Student: The target is the putative restriction endonuclease domain-containing protein from Myxococcota, and the binder is a nanobody; each chain is numbered sequentially.
Target sequence: MRKAAVYAAAGIPEYWIVNLHDDVVEVSRAPQREARAYTETRVARRGERLELVALPGTSAAVDDLLPED
Starting nanobody: QVQLVESGGGSVQAGGSLRLSCAASGSTFSIQNMGWFRQAPGKEREGVAALLKGLGLTYYANSVKGRFTVSLDNAKNTVYLQMNSLKPEDTALYYCAALPDILIASLDPSAYDYWGQGTQVTVSA

In silico complex, binder last:
Amino acid sequence: MRKAAVYAAAGIPEYWIVNLHDDVVEVSRAPQREARAYTETRVARRGERLELVALPGTSAAVDDLLPED
Amino acid sequence: QVQLVESGGGSVQAGGSLRLSCAASGSTFSIQNMGWFRQAPGKEREGVAALLKGLGLTYYANSVKGRFTVSLDNAKNTVYLQMNSLKPEDTALYYCAALPDILIASLDPSAYDYWGQGTQVTVSA
């Protein structure tokens, strides 16, 4: 069972994967409990900002979530 | 593979303070969430506090707000839980938990992958 299914079934509003291999942040939102899936998915890259659904008014720059060498 | 080791538990009187530590080791450290959970005898494990490292955010269960503080020593990969104004109701086995590469704003224990063995906190009246 994928982690997305576990999180969606629990009604968790959003989760983000810091994907260091592809240098992106993968965002999942809008959980569907019965479907055990998220209906909104997005890939965010350096230069973009992401807002938190759980804490309105809070945002993060993707550059700050991805390490530099 | 992540290993979590809690320390700092013990016995104190109500109104006292304790600081718990959770040292993380065994990975190249993309750990993004670390959290504190507790379980009292006969009760379910409940979330106490969490830290979303990449976002610089901390958040707390309502029952501990204003009394407990989570902090991070990034160089040592160690998370602390400062517990002030302790009450008998805080008596529990305290666990550290972590997620690699995932940022999630949740105190649900089922969301976390890695767990320590726990450290006992006992608060007497």
């Amino acid at each position: 069972m994928r982690k997305a299914a576990v999180y969606a079934a629990a009604g968790i509003p959003e989760y983000w994967i810091v994907n260091l291999h592809d240098d992106v942040v993968e965002v999942s939102r809008a959980p569907q409990r019965e479907a055990r899936a998220y209906t909104e998915t997005r890939v965010a890259r350096r230069g973009e900002r992401l807002e938190l659904v759980a804490l309105p008014g809070t945002s993060a720059a993707v550059d700050d979530l991805l390490p530099e060498d | 593979q992540v290993q979590l080791v809690e320390s700092g538990g013990g016995s104190v009187q109500a109104g006292g303070s304790l600081r718990l530590s959770c040292a993380a080791s065994g990975s190249t450290f993309s750990i993004q969430n670390m959290g504190w959970f507790r379980q009292a005898p006969g009760k379910e494990r409940e979330g106490v506090a969490a830290l979303l490292k990449g976002l610089g955010l901390t958040y707390y269960a309502n029952s501990v707000k204003g009394r407990f503080t989570v902090s991070l020593d990034n160089a040592k990969n160690t998370v602390y839980l400062q517990m002030n104004s302790l009450k008998p109701e805080d008596t529990a086995l305290y666990y550290c938990a972590a997620l690699p590469d995932i940022l999630i704003a949740s105190l649900d224990p089922s969301a976390y992958d890695y767990w320590g063995q726990g450290t006992q906190v006992t608060v007497s009246a």
Every structure and every binding outcome we discuss is computed, not measured. The first mutant is D101L, in CDR3. It replaces an acidic side chain with a greasy one. What happens?

Tutor: Predicted binding is unchanged, so the starting design remains the best design so far and D101 stays. In the start, the binder's D101 pairs with the target's V18 backbone to backbone. L101 keeps that hydrogen bond, since it doesn't depend on the side chain, and adds nonpolar contact with the target's V18 and L20. Meanwhile the binder's L57 shifts from the target's T58 to its L55. The new greasy contact looks suitable, but the contacts don't show why it brings no net gain.

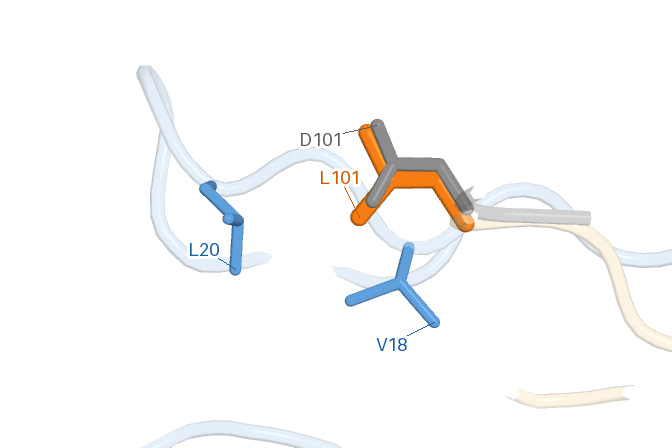
Close-up of D101L, with the old side chain in gray, the new one in orange and the target's V18 and L20 in blue. In every panel, a dashed line is a polar contact in that particular model; the text follows the consensus of the predictions, so the two can differ.

Student: Next is a double mutant in CDR3, L103W/D113Q. One edit enlarges a greasy side chain, and the other removes a negative charge. What did those two residues do before?

Tutor: L103W/D113Q is expected to be a much weaker binder, and neither edit is kept. In the best design so far, the binder's L103 shares a backbone-backbone hydrogen bond with the target's W16 and lies against W16, V18 and L65. D113 forms a salt bridge with the target's K3. The mutant's placement can't be modelled dependably, so its new contacts can't be read. Plausibly, tryptophan is too bulky for the space leucine filled, while glutamine can't replace the charge pairing with K3. The two changes came together, so neither can be blamed alone.

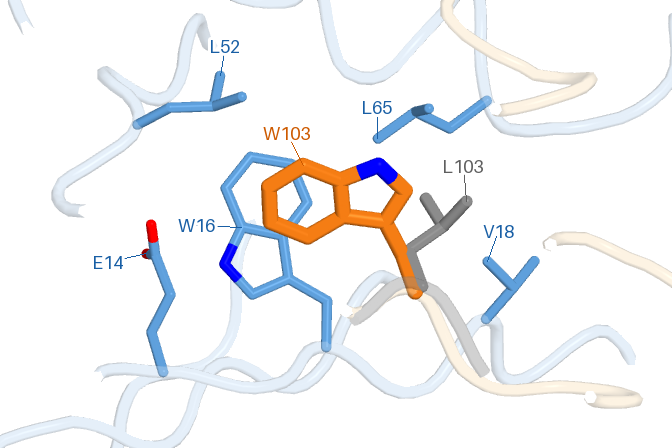
Close-up of L103W, with the target's E14, W16, V18, L52 and L65.

Student: Now a triple mutant, Q32R/L103I/I104V. Q32R puts a positive charge in CDR1, and the other two edits reshape or trim greasy side chains in CDR3.

Tutor: This one is predicted to improve binding by a large margin, and all three edits carry forward. Q32 lay against the target's V18; R32 keeps that contact, and its side chain adds a hydrogen bond to the backbone of the target's L65. I103 retains everything L103 had: the backbone pairing with W16 and the contacts with W16, V18 and L65. V104 is smaller than I104 and touches only the target's Y15, having given up Y7 and I12. The extra hydrogen bond may contribute to the gain, but the mutant doesn't separate the three edits.

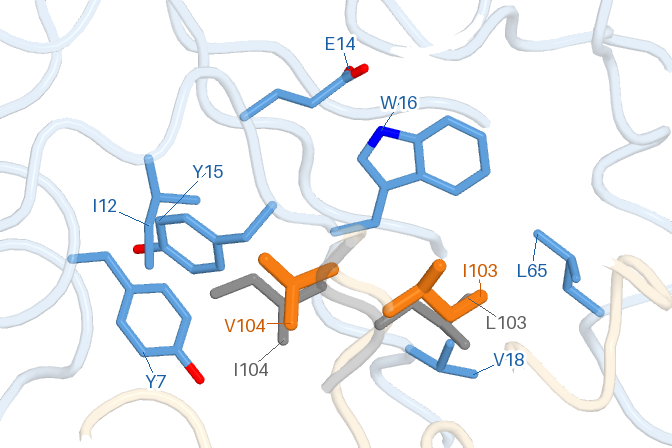
Close-up of L103I and I104V, with the target's Y7, I12, E14, Y15, W16, V18 and L65.

Student: From that design comes R32N/I102L/D108E. It shortens the CDR1 arginine, changes the branching of a greasy CDR3 residue, and lengthens an acid.

Tutor: Predicted binding is sharply reduced, so R32, I102 and D108 remain. N32 loses the hydrogen bond to L65 and has only slight contact with the target's V18. L102 preserves I102's contacts with K3, Y7 and Y15 and even reaches I17. D108 only grazed the target's A10 and I12, and E108 has no lasting contact. The shorter asparagine probably can't do arginine's job, though the three edits weren't tested apart.

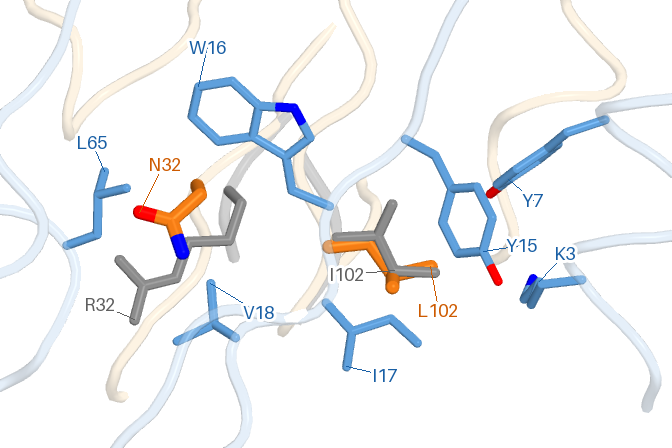
Close-up of I102L and R32N, with the target's K3, Y7, Y15, W16, I17, V18 and L65.

Student: What about R32W/L99I? Position 32 becomes large and aromatic, while L99, in CDR3, becomes isoleucine.

Tutor: It is computed to be strongly unfavorable, and both edits are dropped. W32 lies against the target's V18 and L65, but the hydrogen bond to L65's backbone is gone. I99 makes the same faint contacts with K3 and Y7 as L99 did. Elsewhere, the binder's F29 gains the target's L20, A111's backbone hydrogen-bonds to K3, and the binder's L55 loses W16. Greasy contact alone may not make up for arginine's polar one, but the pairing with L99I leaves some doubt.

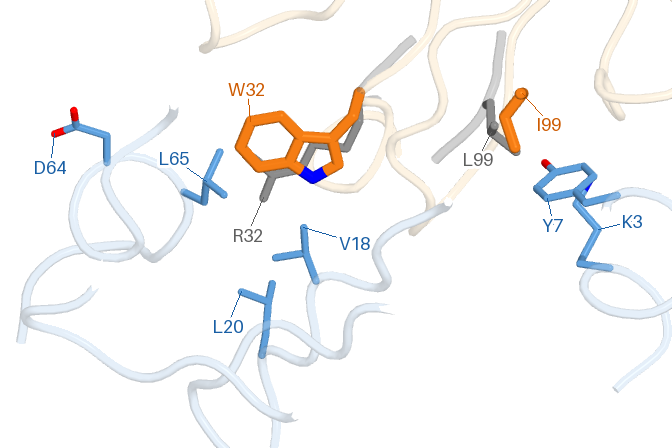
Close-up of R32W and L99I, with the target's K3, Y7, V18, L20, D64 and L65.

Student: The next mutant is L57G/L99Y/D101Q. It strips the side chain from a CDR2 leucine, puts tyrosine at 99, and exchanges an acid for a neutral amide at 101.

Tutor: L57G/L99Y/D101Q is predicted to impair binding severely, and none of it is carried on. L57 rested on the target's L55 and T58; G57 has little left to offer either one. Y99 now leans on K3, but the neighboring I102 loses K3 and Y15. Q101 keeps the backbone pairing with V18 and adds contact with L20. Lost nonpolar surface, from L57 and around I102, is a reasonable suspect, but the edits can't be ranked.

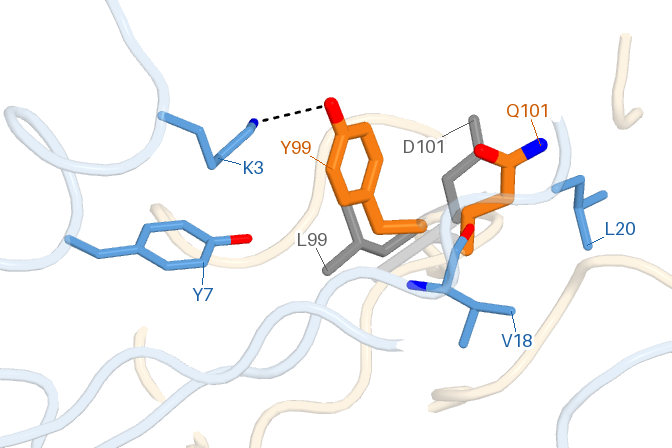
Close-up of D101Q and L99Y, with the target's K3, Y7, V18 and L20.

Student: Here is a single edit, G54A in CDR2. It adds just one methyl group.

Tutor: Even so, G54A is expected to be a weaker binder, and G54 is retained. The glycine only skims the target's L65, and A54 does little more, brushing D64 and L65. The contacts hardly change, so they don't explain the loss. Glycine's backbone is unusually flexible, and losing that freedom is one possibility.

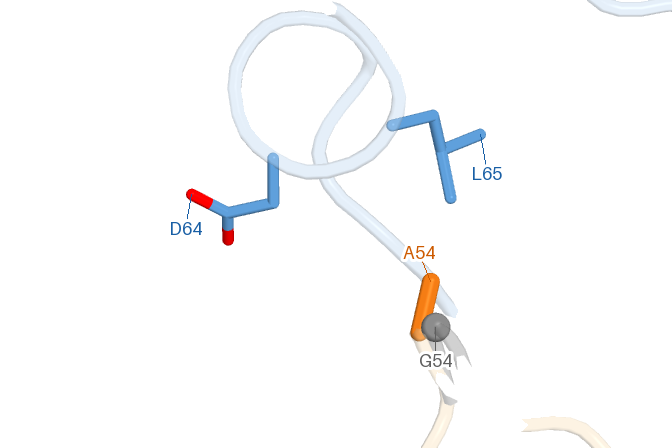
Close-up of G54A, with the target's D64 and L65.

Student: Then there is S110A/A111L, late in CDR3. One edit removes a hydroxyl, and the other enlarges a small side chain.

Tutor: Predicted binding is reduced, so S110 and A111 stay. S110 had light contact with the target's V6, Y7 and A10, and A110 has none that lasts. L111 keeps A111's backbone hydrogen bond to Y7 and its contact there, and also reaches I12. F29 gains L20 as well. The added greasy contact doesn't pay off here; perhaps the larger side chain fits poorly, but the two edits weren't separated.

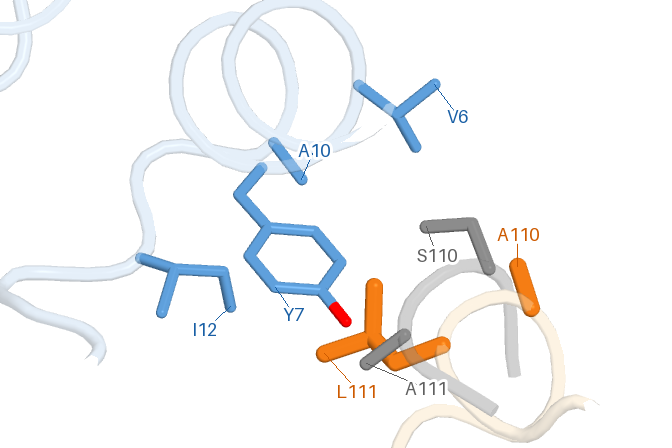
Close-up of A111L and S110A, with the target's V6, Y7, A10 and I12.

Student: D108R is a full charge reversal in CDR3. Does it help or hurt?

Tutor: It is predicted to impair binding, and D108 is kept. The original aspartate barely meets the target's A10 and I12. R108 lies against both, and its side chain hydrogen-bonds to A10's backbone. On contacts alone it looks better, so they don't explain the result. One possible cost is burying a charged side chain beside nonpolar A10 and I12.

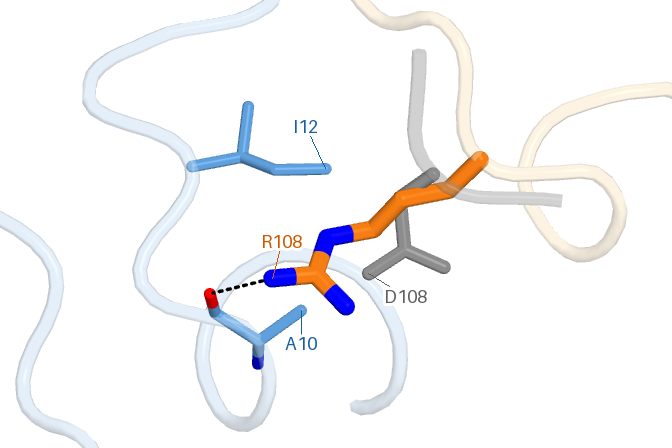
Close-up of D108R, with the target's A10 and I12.

Student: D101L returns, now paired with A105L. Both edits put leucine in CDR3.

Tutor: D101L/A105L is computed to be favorable, a plain improvement, and both leucines carry forward. L101 keeps the backbone pairing with V18 and lies against V18 and L20, as it did in the first mutant. A105 only grazed the target's A54, whereas L105 settles on the target's L55. I103 gives up V18 but holds W16 and L65. More greasy surface against greasy residues is the likely benefit. D101L alone made no difference in the starting design, so A105L or the changed background may matter, but this mutant can't settle which.

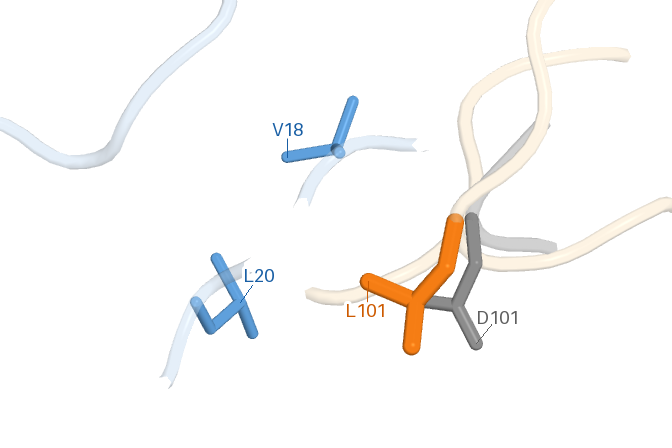
Close-up of D101L, with the target's V18 and L20.

Student: On that design, the next mutant is R32N/I103K/S106Y. It has asparagine at 32 again, a charged lysine at 103, and a large aromatic at 106 in CDR3.

Tutor: This is expected to be a far weaker binder, and all three edits are rejected. R32 had its contact with V18 and its hydrogen bond to L65, I103 had W16 and L65, and S106 had slight contact with I12. No trustworthy placement emerges for the mutant, so the new contacts are unknown. A charged lysine is a poor match for the nonpolar surroundings of I103, and N32 again gives up arginine, but the blame can't be divided.

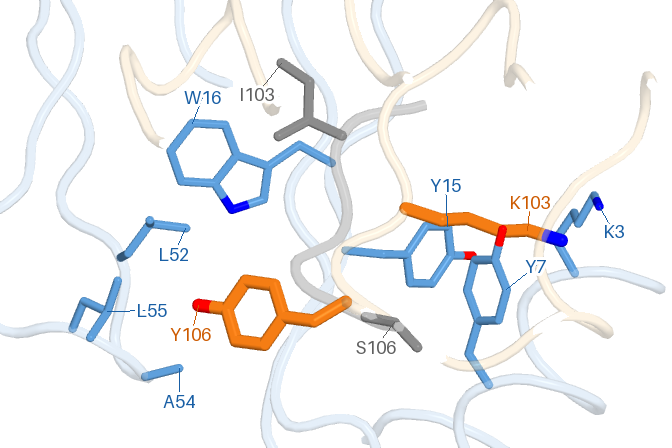
Close-up of I103K and S106Y, laid onto the earlier design's pose, with the target's K3, Y7, Y15, W16, L52, A54 and L55.

Student: L57T, in CDR2, is a single edit from a greasy side chain to a smaller one with a hydroxyl.

Tutor: Predicted binding holds level, so the best design so far keeps L57. The leucine sat on the target's L55, while T57 sits on the target's T58, and the binder's own L55 picks up T58 too. One modest contact seems to replace another, which suggests this edge tolerates some change.

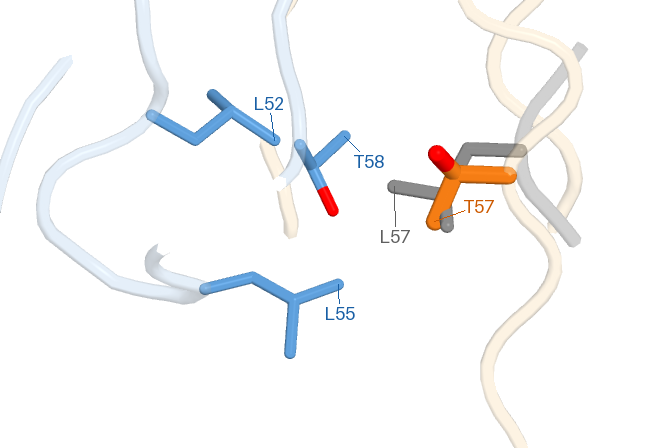
Close-up of L57T, with the target's L52, L55 and T58.

Student: L101I/I103V keeps both CDR3 positions greasy. One edit changes the branching, and the other trims a single carbon.

Tutor: Despite how mild it looks, predicted binding is far worse, and L101 and I103 remain. Both backbone pairings survive, to V18 and to W16. But I101 no longer reaches L20, V103 no longer reaches L65, and the binder's L55 loses W16 and L52. The lost nonpolar contact probably matters, though the share of each edit is unknown.

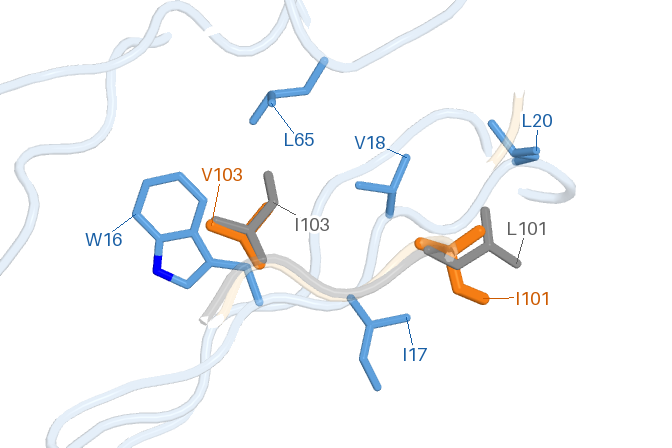
Close-up of I103V and L101I, with the target's W16, I17, V18, L20 and L65.

Student: G54L/S106Y/S110L enlarges three small residues, one in CDR2 and two in CDR3.

Tutor: The larger side chains are predicted to impair binding, so none is adopted. G54 touched A60, D64 and L65 lightly; L54 rests firmly on L65. Y106 gains I12 and P13, where S106 only grazed I12. L110 adds faint contact with Y7 and A10 to the V6 contact S110 had. In exchange, the binder's L55 loses W16 and V104 loses I12. Extra bulk may be disturbing better-placed neighbors, but no single edit stands out.

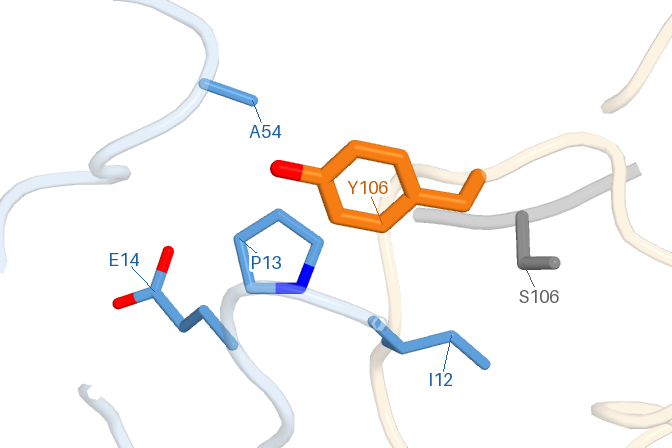
Close-up of S106Y, with the target's I12, P13, E14 and A54.

Student: Position 108 comes up again with D108W, a large aromatic in place of the acid.

Tutor: D108W leaves predicted binding unchanged, and D108 stays. The aspartate had only a light touch on A10, while W108 covers V6, A10 and I12. Tryptophan's surface suits these nonpolar neighbors, yet the added contact earns no predicted gain, and the contacts don't say why.

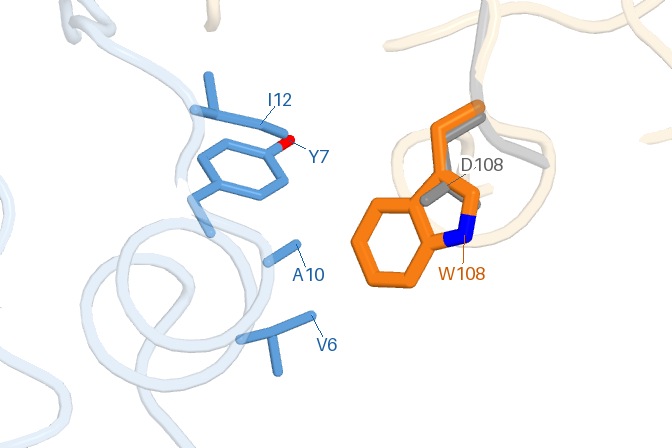
Close-up of D108W, with the target's V6, Y7, A10 and I12.

Student: R32V/L57N/I103V takes the charge off position 32, makes 57 polar, and trims 103.

Tutor: It is computed to be highly unfavorable, and nothing carries forward. Before the edits, R32 held V18 and the backbone of L65, L57 held the target's L55, and I103 held W16 and L65. The mutant has no reliable modelled placement, so what replaced those contacts is unknown. Valine can't supply arginine's side-chain hydrogen bond, which may be part of the loss, but three edits are mixed here.

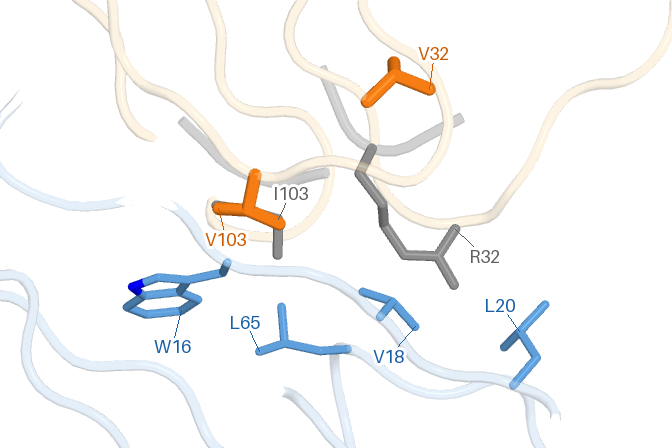
Close-up of I103V and R32V, with the target's W16, V18, L20 and L65.

Student: N33T is a single CDR1 edit, right beside R32. What does N33 touch?

Tutor: Nothing on the target for any length of time, and yet N33T is predicted to improve binding, so T33 joins the best design so far. T33 makes no lasting contact either. The contacts can't explain the gain; an indirect effect within the nanobody is possible, but nothing here shows one.

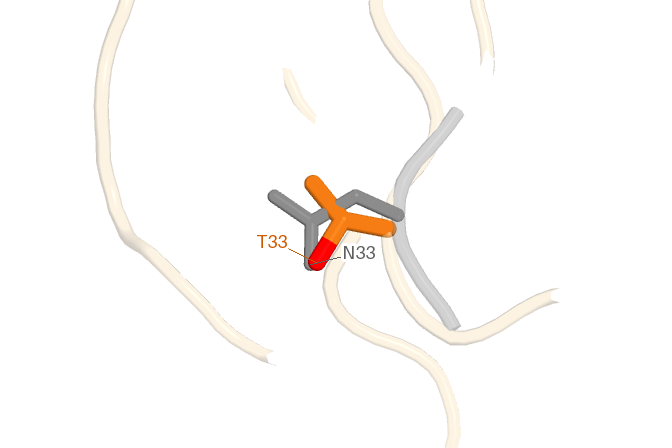
Close-up of N33T, with no target residue near enough to be drawn.

Student: With T33 in place, the next mutant is F29H/G54S/L99I, spread across all three CDRs.

Tutor: Predicted binding is essentially the same, and the three edits are left out. F29's slight contact with L20 disappears in H29. S54 still brushes D64 and L65 but not A60, and I99 matches L99's faint contacts with K3 and Y7. I102 gains Y15, while the binder's L55 loses W16 and its L57 loses T58. Gains and losses may roughly cancel, and a combined result can't show that each edit is neutral.

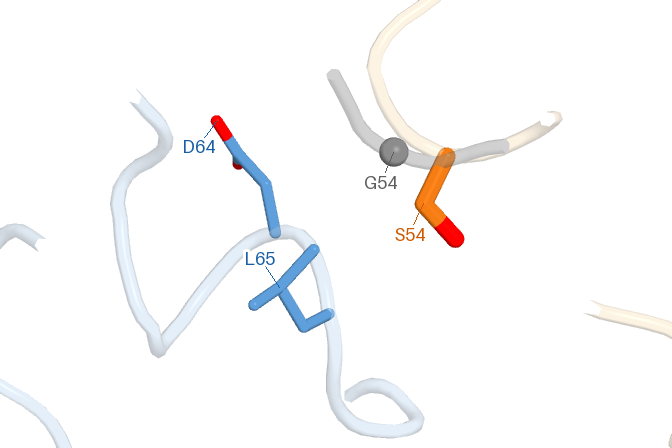
Close-up of G54S, with the target's D64 and L65.

Student: The last mutant is S106E/A111S, which brings a negative charge and a small hydroxyl into CDR3.

Tutor: S106E/A111S is expected to be a much weaker binder, so S106 and A111 stay. E106 only grazes I12, as S106 did. S111 still touches Y7 but loses the backbone hydrogen bond that A111 made to it, and V104 loses Y7 as well. Weaker contact around Y7 is a plausible cause, though a charge near nonpolar I12 may also hurt.

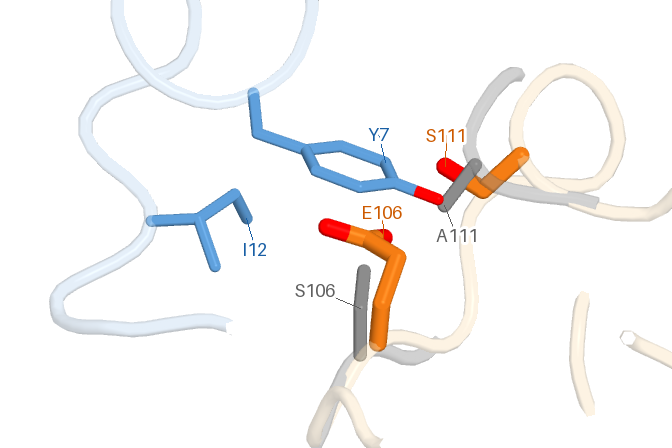
Close-up of A111S and S106E, with the target's Y7 and I12.

Student: So which design finishes on top, and what does it carry?

Tutor: The best overall is the one that gained N33T. Relative to the start it carries Q32R/N33T/D101L/L103I/I104V/A105L, and it is predicted to bind far more strongly.
Final nanobody: QVQLVESGGGSVQAGGSLRLSCAASGSTFSIRTMGWFRQAPGKEREGVAALLKGLGLTYYANSVKGRFTVSLDNAKNTVYLQMNSLKPEDTALYYCAALPLIIVLSLDPSAYDYWGQGTQVTVSA

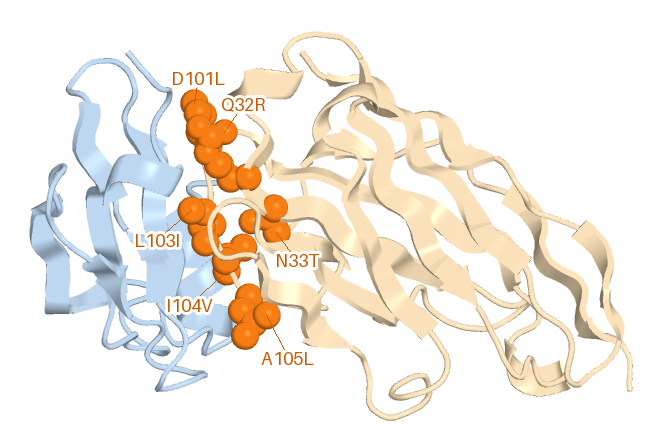
The whole final complex, with the target in pale blue, the binder in pale orange and the side chains that differ from the start as orange spheres.

Student: What does this target want from a binder, then?

Tutor: The predictions favor a greasy CDR3 ridge, anchored by backbone pairing and flanked by a few polar contacts. At 101, leucine suits the target's V18 and L20, though its benefit appeared only alongside A105L. At 103, isoleucine suits W16 and L65; mutants with tryptophan, lysine or valine there all fared far worse, always with other edits present. I102, V104 and L105 add nonpolar contact around Y7, I12, Y15 and the target's L55, and the binder's L55 does the same in CDR2 against W16, L52 and A60.

At 32, arginine is favored for reaching both V18 and the backbone of L65. Every mutant that replaced it with asparagine, tryptophan or valine lost heavily, though never as a single edit. Keeping an acid at 113 to pair with K3 is sensible, but its one replacement came with L103W. A small alanine at 111, with its backbone bonded to Y7, also looks worth keeping.

Avoid assuming that more contact means better binding: D108R gained contacts and was predicted worse, and D108W gained them for nothing. Glycine at 54 is safer than alanine, and mutants with tyrosine or glutamate at 106 did poorly, again in combination. Position 57 accepts threonine, while glycine and asparagine appeared only in mutants that failed badly. And N33T is a reminder that a predicted gain can come from a residue that doesn't touch the target, for reasons the contacts don't reveal.